Designing an antibody Fv against ZapA

The binder covers a helical surface of ZapA, a bacterial cell division protein, where charged side chains lie among hydrophobic ones. All structures and shifts in binding described here come from computation, not experiment.

Target sequence: MSNESKNLTVNIYGQDYVLRSTGNQDYINKIADYVNSKMKEIESTGLDASSQQLKIAVLSAMNIADELFQSMDKNSEIITTIEAKGNSFIEYIDDRIKEIESQDKG

Starting design: VH: QVQLKQSGPGLVQPGGSLSITCTVSGFSLTENPVHWVRQSPGKGLEWLGVIGLFGVPKYNTPFTSRLSINKDNSKSQVFFKMNSLQSNDTAIYYCARGIGGGRGGFDYWGQGTLVTVSA VL: DIQMTQSPVILSVSPGERVSFSCRASQSVDFDLHWYQQRTNGSPRLLIKYALISESGIPSRFSGSGSGTDFTLSINSVESEDIADYYCQQSESLPLTFGAGTKLELK

In silico complex, binder last:
Amino acid sequence: MSNESKNLTVNIYGQDYVLRSTGNQDYINKIADYVNSKMKEIESTGLDASSQQLKIAVLSAMNIADELFQSMDKNSEIITTIEAKGNSFIEYIDDRIKEIESQDKG
Amino acid sequence: QVQLKQSGPGLVQPGGSLSITCTVSGFSLTENPVHWVRQSPGKGLEWLGVIGLFGVPKYNTPFTSRLSINKDNSKSQVFFKMNSLQSNDTAIYYCARGIGGGRGGFDYWGQGTLVTVSA
Amino acid sequence: DIQMTQSPVILSVSPGERVSFSCRASQSVDFDLHWYQQRTNGSPRLLIKYALISESGIPSRFSGSGSGTDFTLSINSVESEDIADYYCQQSESLPLTFGAGTKLELK
């Protein structure tokens, strides 16, 4: 019953867009603010906002996608490292057990 | 084998300009960003800016008006230019390869370029 | 800007001792913390990335720990070639910032 789509307005690079979404306005504004900041970074390299809007948008999307994949790779590497440290601890415990078992053979 | 090699040392008069070329090998400028960091006795290690994979620079705020970073992917070169130098800009300037996208650690560093601004 | 505070300024130790370097961030940087070694007249060398991960070719006596605001670099048995300055650096947010460093010296 509360899962209905509603119209949400966002400003992206000086243009208003109406989006149909089940999300809230604060979150959509946060996304738009992030996109706007990325587009302004591209514009600051000397691209013309009035004649090169598509190029600015495409480069911004490429930068955002790159940030996404880099963050995913970083998180995977951290998780792998934590798992390796845990396995090293397990191996230490196993070695202590083997030492105890070999003493029992005597 | 990753290397970053910087153009030689510089003596700059107050108000002058500094240009350093960082030539990279062992990786492509389309694979890793390149950052610029300087080191001085007064402020230690200080991040200046970065040039990203797609040629978009970002600058530390105090330097935005006088710093320009560009690159030429086909020549494997990054160009650092800073204007209006003062005595407190005396430092060793480094280029360094960033891990991943425009935020990360710096896994390889150039040999450094000593820049002296005469008082 | 995120301030990185390193302590102590100087560590004096004997060869073979265990040593720990402290780095504190003024706000959380999650795991986005990196450790560097800089020998006299040398460029910084990355030792530990993302707080925990040793770079390839770094001796196993070096290790990193921590997350959030408190980070530690450890050398479990100091060798003479470890005499250097050590720096931490955060990459959570721009501008990227460094600590002031800790000097490791032998007694």

Binder residues are marked VH (heavy chain) or VL (light chain), and unmarked residues belong to ZapA. Numbering runs sequentially along each chain rather than following an antibody scheme. Each step is made on the best design so far and compared with it.

1. How do VH glycine 101 to serine and VL aspartate 32 to tyrosine alter recognition of ZapA? Result: Predicted recognition worsens sharply, and the starting design stays. VH Gly101 in CDR-H3 grazes Asp66 and Gln70, while VL Asp32 in CDR-L1 forms a salt bridge with Lys74. The variant has no reliable placement on the target. Neutral tyrosine cannot keep the charge pairing, a plausible cause, though serine may contribute.

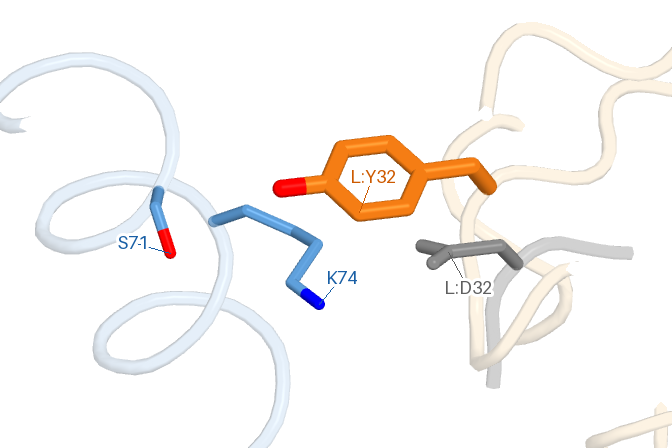
VL aspartate 32 to tyrosine near Ser71 and Lys74, with the old side chain gray, the new one orange and target residues blue. Dashes in these pictures mark polar contacts in a single prediction; the text follows the consensus of the predictions, so the two can differ.

2. Would VH leucine 53 to asparagine with VL aspartate 32 to tyrosine hurt binding? Result: Yes, predicted binding suffers badly, and both are dropped. VH Leu53 in CDR-H2 only brushes Asp66 beforehand, and again the variant cannot be placed with confidence. The change shared with step 1 points to the lost Lys74 salt bridge, although it is never tested alone.

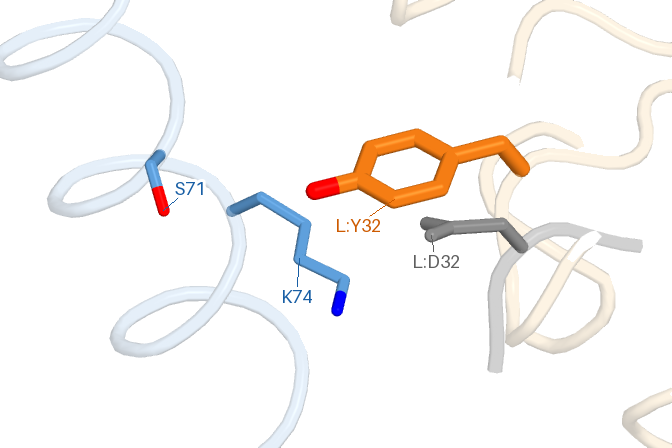
VL aspartate 32 to tyrosine, shown with Ser71 and Lys74.

3. Do VL phenylalanine 31 to alanine and VL isoleucine 53 to leucine improve binding? Result: No, they make predicted binding much worse and are discarded. VL Phe31 rests against Ile78, and VL Ile53 in CDR-L2 against Glu77, Ile78 and Thr81. No convincing complex emerges afterward. Alanine removes a ring and leucine moves a branch point, so either could spoil the fit around Ile78.

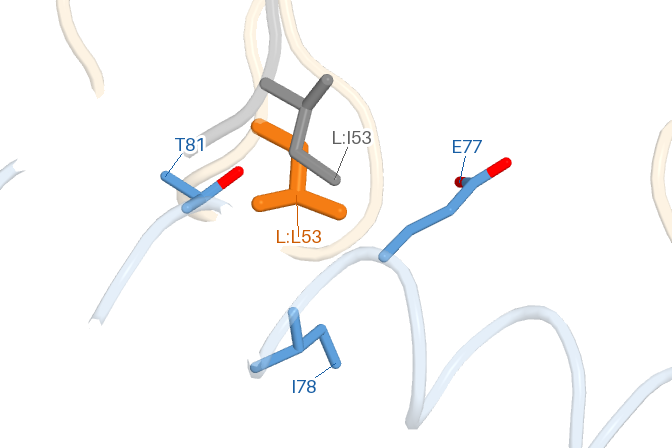
VL isoleucine 53 to leucine beside Glu77, Ile78 and Thr81.

4. Is there any binding benefit from VH glycine 100 to leucine with VL isoleucine 53 to valine? Result: None. The pair is a predicted liability and is not kept. VH Leu100 presses against Gln70, which the glycine merely skims, while the shorter VL Val53 keeps Thr81 but loses Glu77 and Ile78. The cost could lie in that lost packing or in replacing a flexible loop glycine.

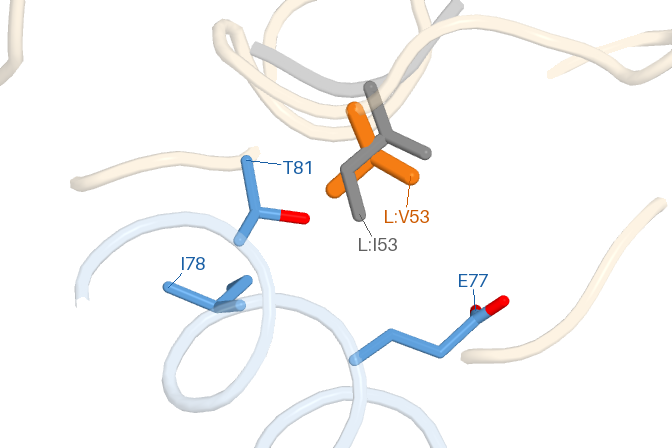
VL isoleucine 53 to valine, with Glu77, Ile78 and Thr81.

5. True or false: VH valine 56 to glutamine with VL isoleucine 53 to valine weakens binding. Result: False, predicted binding strengthens, and this becomes the best design so far. In CDR-H2, VH Val56 lies against Glu41 and Thr45, whereas the longer, polar VH Gln56 meets Glu41 and Ile42 and hydrogen-bonds to Asn63. VL Val53 touches Glu77 and Thr81. Since that valine also appears in step 4, glutamine looks the likelier source of the gain, though neither is isolated.

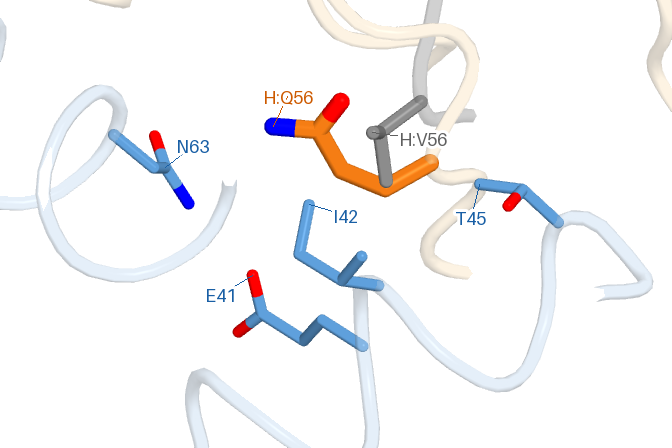
VH valine 56 to glutamine among Glu41, Ile42, Thr45 and Asn63.

6. How do VL valine 53 to isoleucine and VL glutamate 92 to lysine affect recognition? Result: Recognition is predicted to worsen, so the step 5 design stays. VL Ile53 regains Ile78 while keeping Glu77 and Thr81. VL position 92, in CDR-L3, makes no lasting contact with either charge. The contacts do not explain the decline.

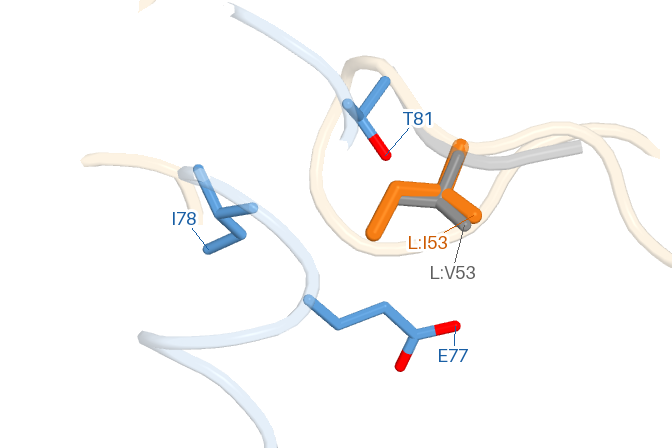
VL valine 53 to isoleucine next to Glu77, Ile78 and Thr81.

7. Do VH arginine 103 to tyrosine and VL tyrosine 50 to leucine harm binding? Result: Yes, modelled binding suffers, and neither is retained. VH Arg103 has no steady partner, and its replacement just reaches Gln70. In CDR-L2, VL Leu50 contacts Lys74 and Ile78, as the tyrosine does. A flat ring may cover those side chains better, but the contacts alone do not settle the cause.

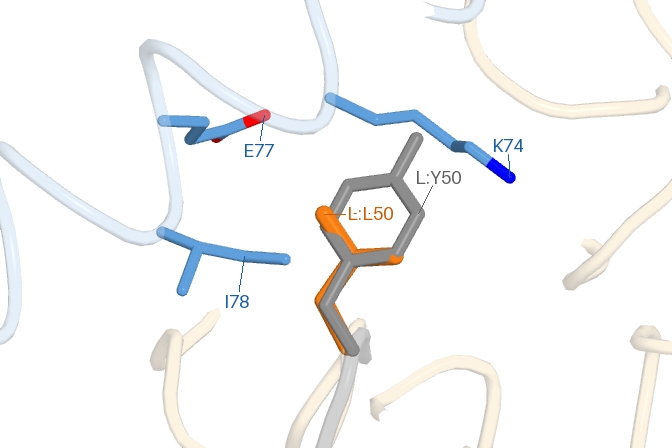
VL tyrosine 50 to leucine near Lys74, Glu77 and Ile78.

8. Does binding improve with VH proline 57 to serine and VH glycine 100 to histidine? Result: No, the prediction is roughly neutral, and the step 5 design remains. VH position 57 skims Ser44 either way, while VH His100 turns a glancing touch on Gln70 into closer packing. As in step 4, filling the space beside Gln70 comes with no net gain.

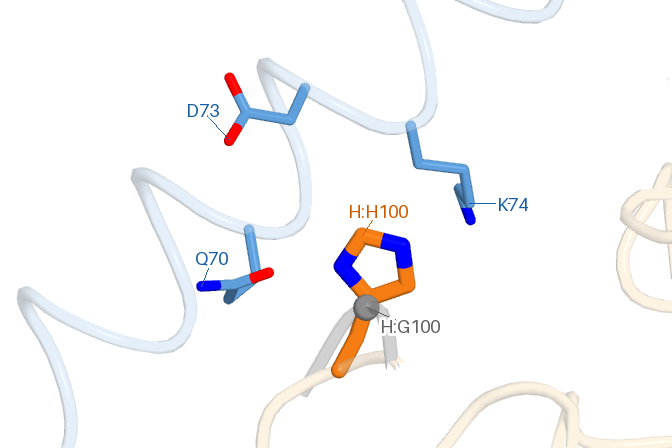
VH glycine 100 to histidine, with Gln70, Asp73 and Lys74.

9. Any binding benefit from VH glycine 52 to lysine with VH proline 57 to valine? Result: Yes, a predicted benefit, making this the best design so far. Where glycine has no steady contact, VH Lys52 forms a salt bridge with Glu41. It also sits near the like-charged Lys38, while VH Lys58 sheds its own close approach to that residue. VH Val57 gives up the proline's light touch on Ser44. The added charge pair is the likely explanation, though replacing proline may also help the loop settle.

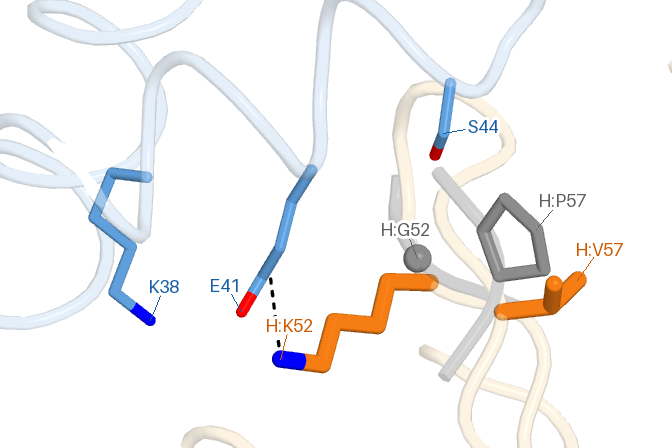
VH glycine 52 to lysine and VH proline 57 to valine, with Lys38, Glu41 and Ser44.

10. True or false: VL lysine 49 to leucine with VL tyrosine 50 to serine makes a weaker binder. Result: True, far weaker in the prediction, so the step 9 design stays. VL Lys49, a framework residue, forms a salt bridge with Glu77, and VL Tyr50 covers Lys74 and Ile78. The variant finds no dependable position, probably because it removes a charge partner and a broad ring together.

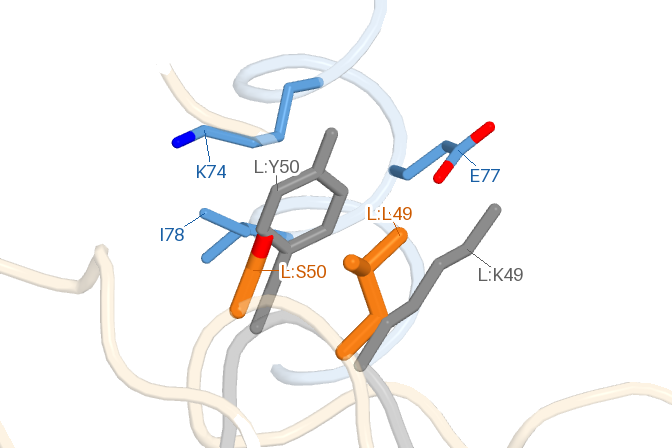
VL tyrosine 50 to serine and VL lysine 49 to leucine beside Lys74, Glu77 and Ile78.

11. What happens to recognition with VL phenylalanine 31 to leucine and VL valine 53 to methionine? Result: Predicted recognition worsens greatly, and both are set aside. VL Leu31 still meets Ile78. VL Met53 contacts Glu77, Ile78 and Thr81, as the valine does in the best design so far. Unchanged partners leave the drop unexplained, though side-chain shape may matter here as much as hydrophobicity.

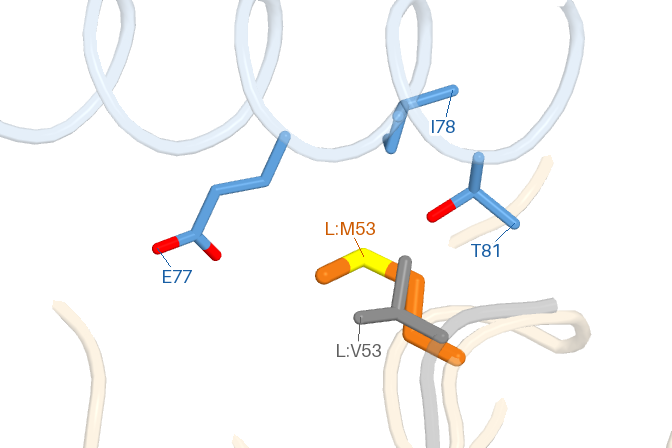
VL valine 53 to methionine against Glu77, Ile78 and Thr81.

12. Would VH glutamine 56 to valine with VL valine 53 to isoleucine hurt binding? Result: Yes, binding is expected to suffer, so the step 5 changes stay in place. VH position 56 touches Glu41 and Ile42 either way, with no hydrogen bond to Asn63 even before the change, and VL position 53 keeps its partners. However, neighbouring VH Phe54 loses Ile42, suggesting that the step 5 pair helps seat that ring.

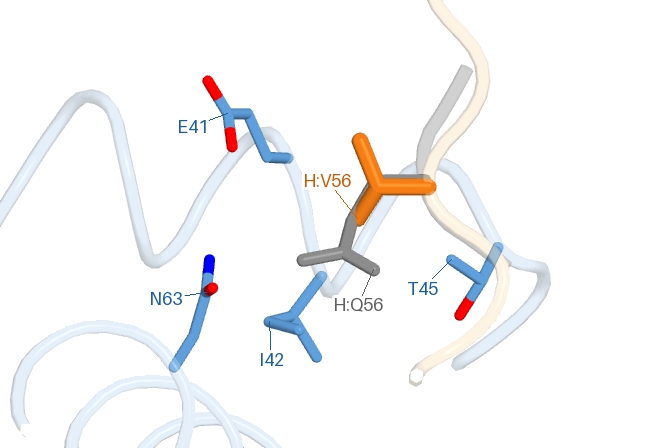
VH glutamine 56 to valine, shown with Glu41, Ile42, Thr45 and Asn63.

13. Do VL lysine 49 to histidine and VL leucine 52 to histidine improve binding? Result: No, computed binding is much worse, and neither is kept. The original residues pair with Glu77 and lean on Ile82, respectively, while the variant's placement is uncertain. Histidine is mostly uncharged at neutral pH and more polar than leucine, so it may serve poorly in both roles.

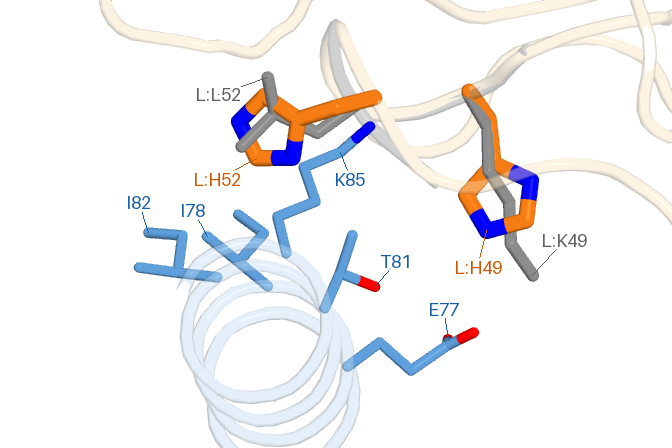
VL leucine 52 to histidine and VL lysine 49 to histidine, laid onto the earlier pose near Glu77, Ile82 and Lys85.

14. Is anything gained from VH phenylalanine 54 to tryptophan with VH glycine 101 to leucine? Result: No, the pair is a predicted liability and is dropped. VH Phe54 nestles among Ile42, Leu59, Met62 and Asn63, whereas tryptophan keeps only Met62 and Asn63. VH Leu101 trades the glycine's faint contact with Gln70 for packing against Glu67. The larger ring may fit this hydrophobic patch poorly, and leucine is an awkward partner for a carboxylate.

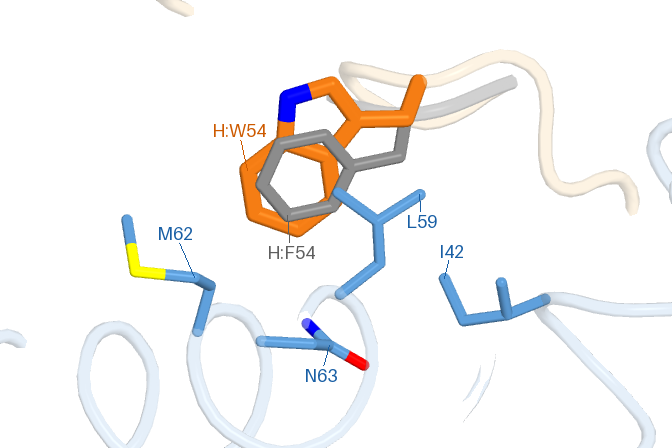
VH phenylalanine 54 to tryptophan among Ile42, Leu59, Met62 and Asn63.

15. True or false: VL tyrosine 50 to aspartate with VL valine 53 to tyrosine weakens binding. Result: True, predicted binding falls steeply, and the step 9 design stays. Both original residues touch Ile78, and the variant yields no trustworthy complex. Aspartate would bring charge to that nonpolar side chain, while tyrosine may crowd the space valine occupies by Glu77 and Thr81.

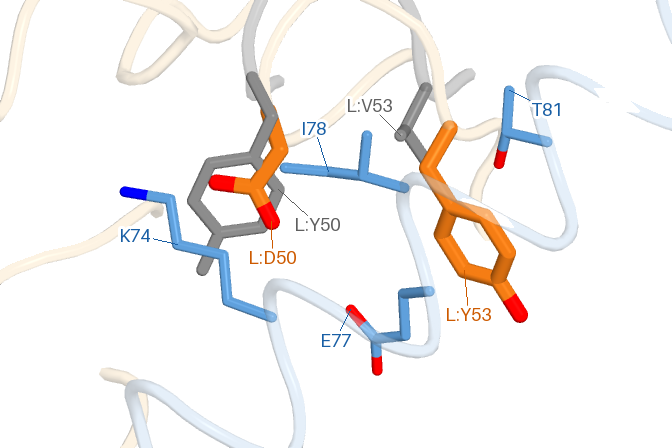
VL tyrosine 50 to aspartate and VL valine 53 to tyrosine, with Lys74, Glu77, Ile78 and Thr81.

16. How do VH glutamine 56 to tyrosine and VL tyrosine 50 to glutamine alter recognition? Result: It is predicted to worsen markedly, and both are discarded. The changes disturb packing at Glu41 and Ile42 and at Lys74 and Ile78, and no clear binding position remains. Added bulk on VH or the lost ring on VL could be responsible.

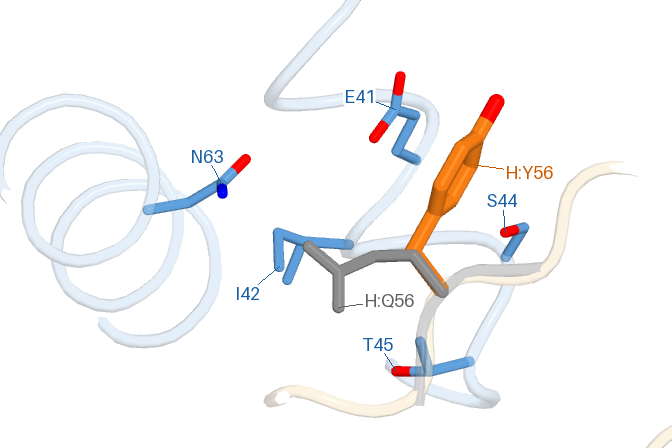
VH glutamine 56 to tyrosine, laid onto the earlier pose near Glu41, Ile42, Thr45 and Asn63.

17. Do VH phenylalanine 54 to asparagine and VL tyrosine 50 to lysine hurt binding? Result: Yes, predicted binding suffers severely, and neither is carried forward. The variant cannot be placed reliably. Small, polar asparagine would poorly replace the ring against Ile42, Leu59 and Met62, and the new lysine would face the like-charged Lys74. Either could account for the loss.

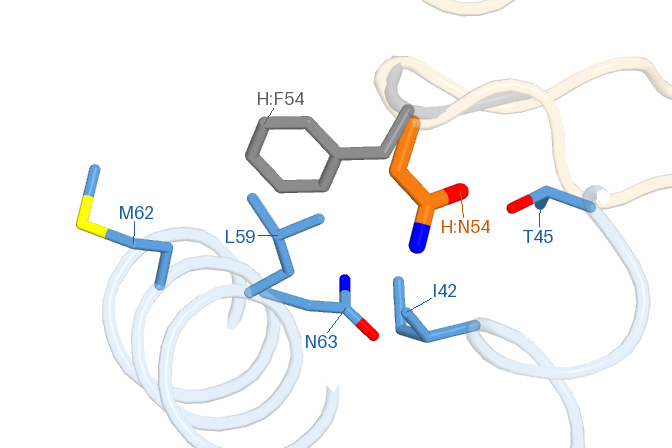
VH phenylalanine 54 to asparagine, laid onto the earlier pose among Ile42, Leu59, Met62 and Asn63.

The best design overall comes from step 9 and carries VH Lys52, VH Gln56, VH Val57 and VL Val53. It is predicted to bind far better than the start, with moderate confidence in the modelled interface.

Final design: VH: QVQLKQSGPGLVQPGGSLSITCTVSGFSLTENPVHWVRQSPGKGLEWLGVIKLFGQVKYNTPFTSRLSINKDNSKSQVFFKMNSLQSNDTAIYYCARGIGGGRGGFDYWGQGTLVTVSA VL: DIQMTQSPVILSVSPGERVSFSCRASQSVDFDLHWYQQRTNGSPRLLIKYALVSESGIPSRFSGSGSGTDFTLSINSVESEDIADYYCQQSESLPLTFGAGTKLELK

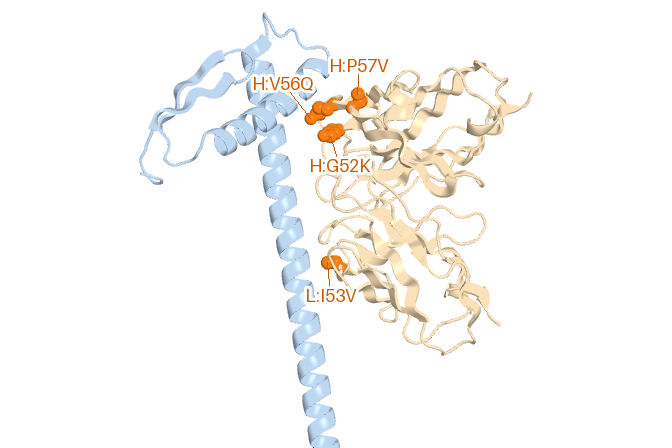
The final complex, with the target pale blue, the binder pale orange and side chains that differ from the start as orange spheres.

What does ZapA want from a binder? The predictions favor hydrophobic packing flanked by matched charges, although paired changes leave each residue's share uncertain. On VH, that means phenylalanine at 54 against Ile42, Leu59, Met62 and Asn63, glutamine at 56 along Glu41 and Ile42, and lysines at 52 and 58 pairing with Glu41.

On VL, they favor aromatic rings at 31 and 50 over Ile78, a compact valine at 53, and leucine at 52 against Ile82. VL Asp32 supplies the negative charge for Lys74, and VL Lys49 the positive charge for Glu77.

The predictions argue against removing those salt bridges, replacing the rings, or enlarging VH position 54 or VL position 53. Every variant lacking VL Tyr50 fares worse, and no step that adds bulk to CDR-H3 brings a predicted gain.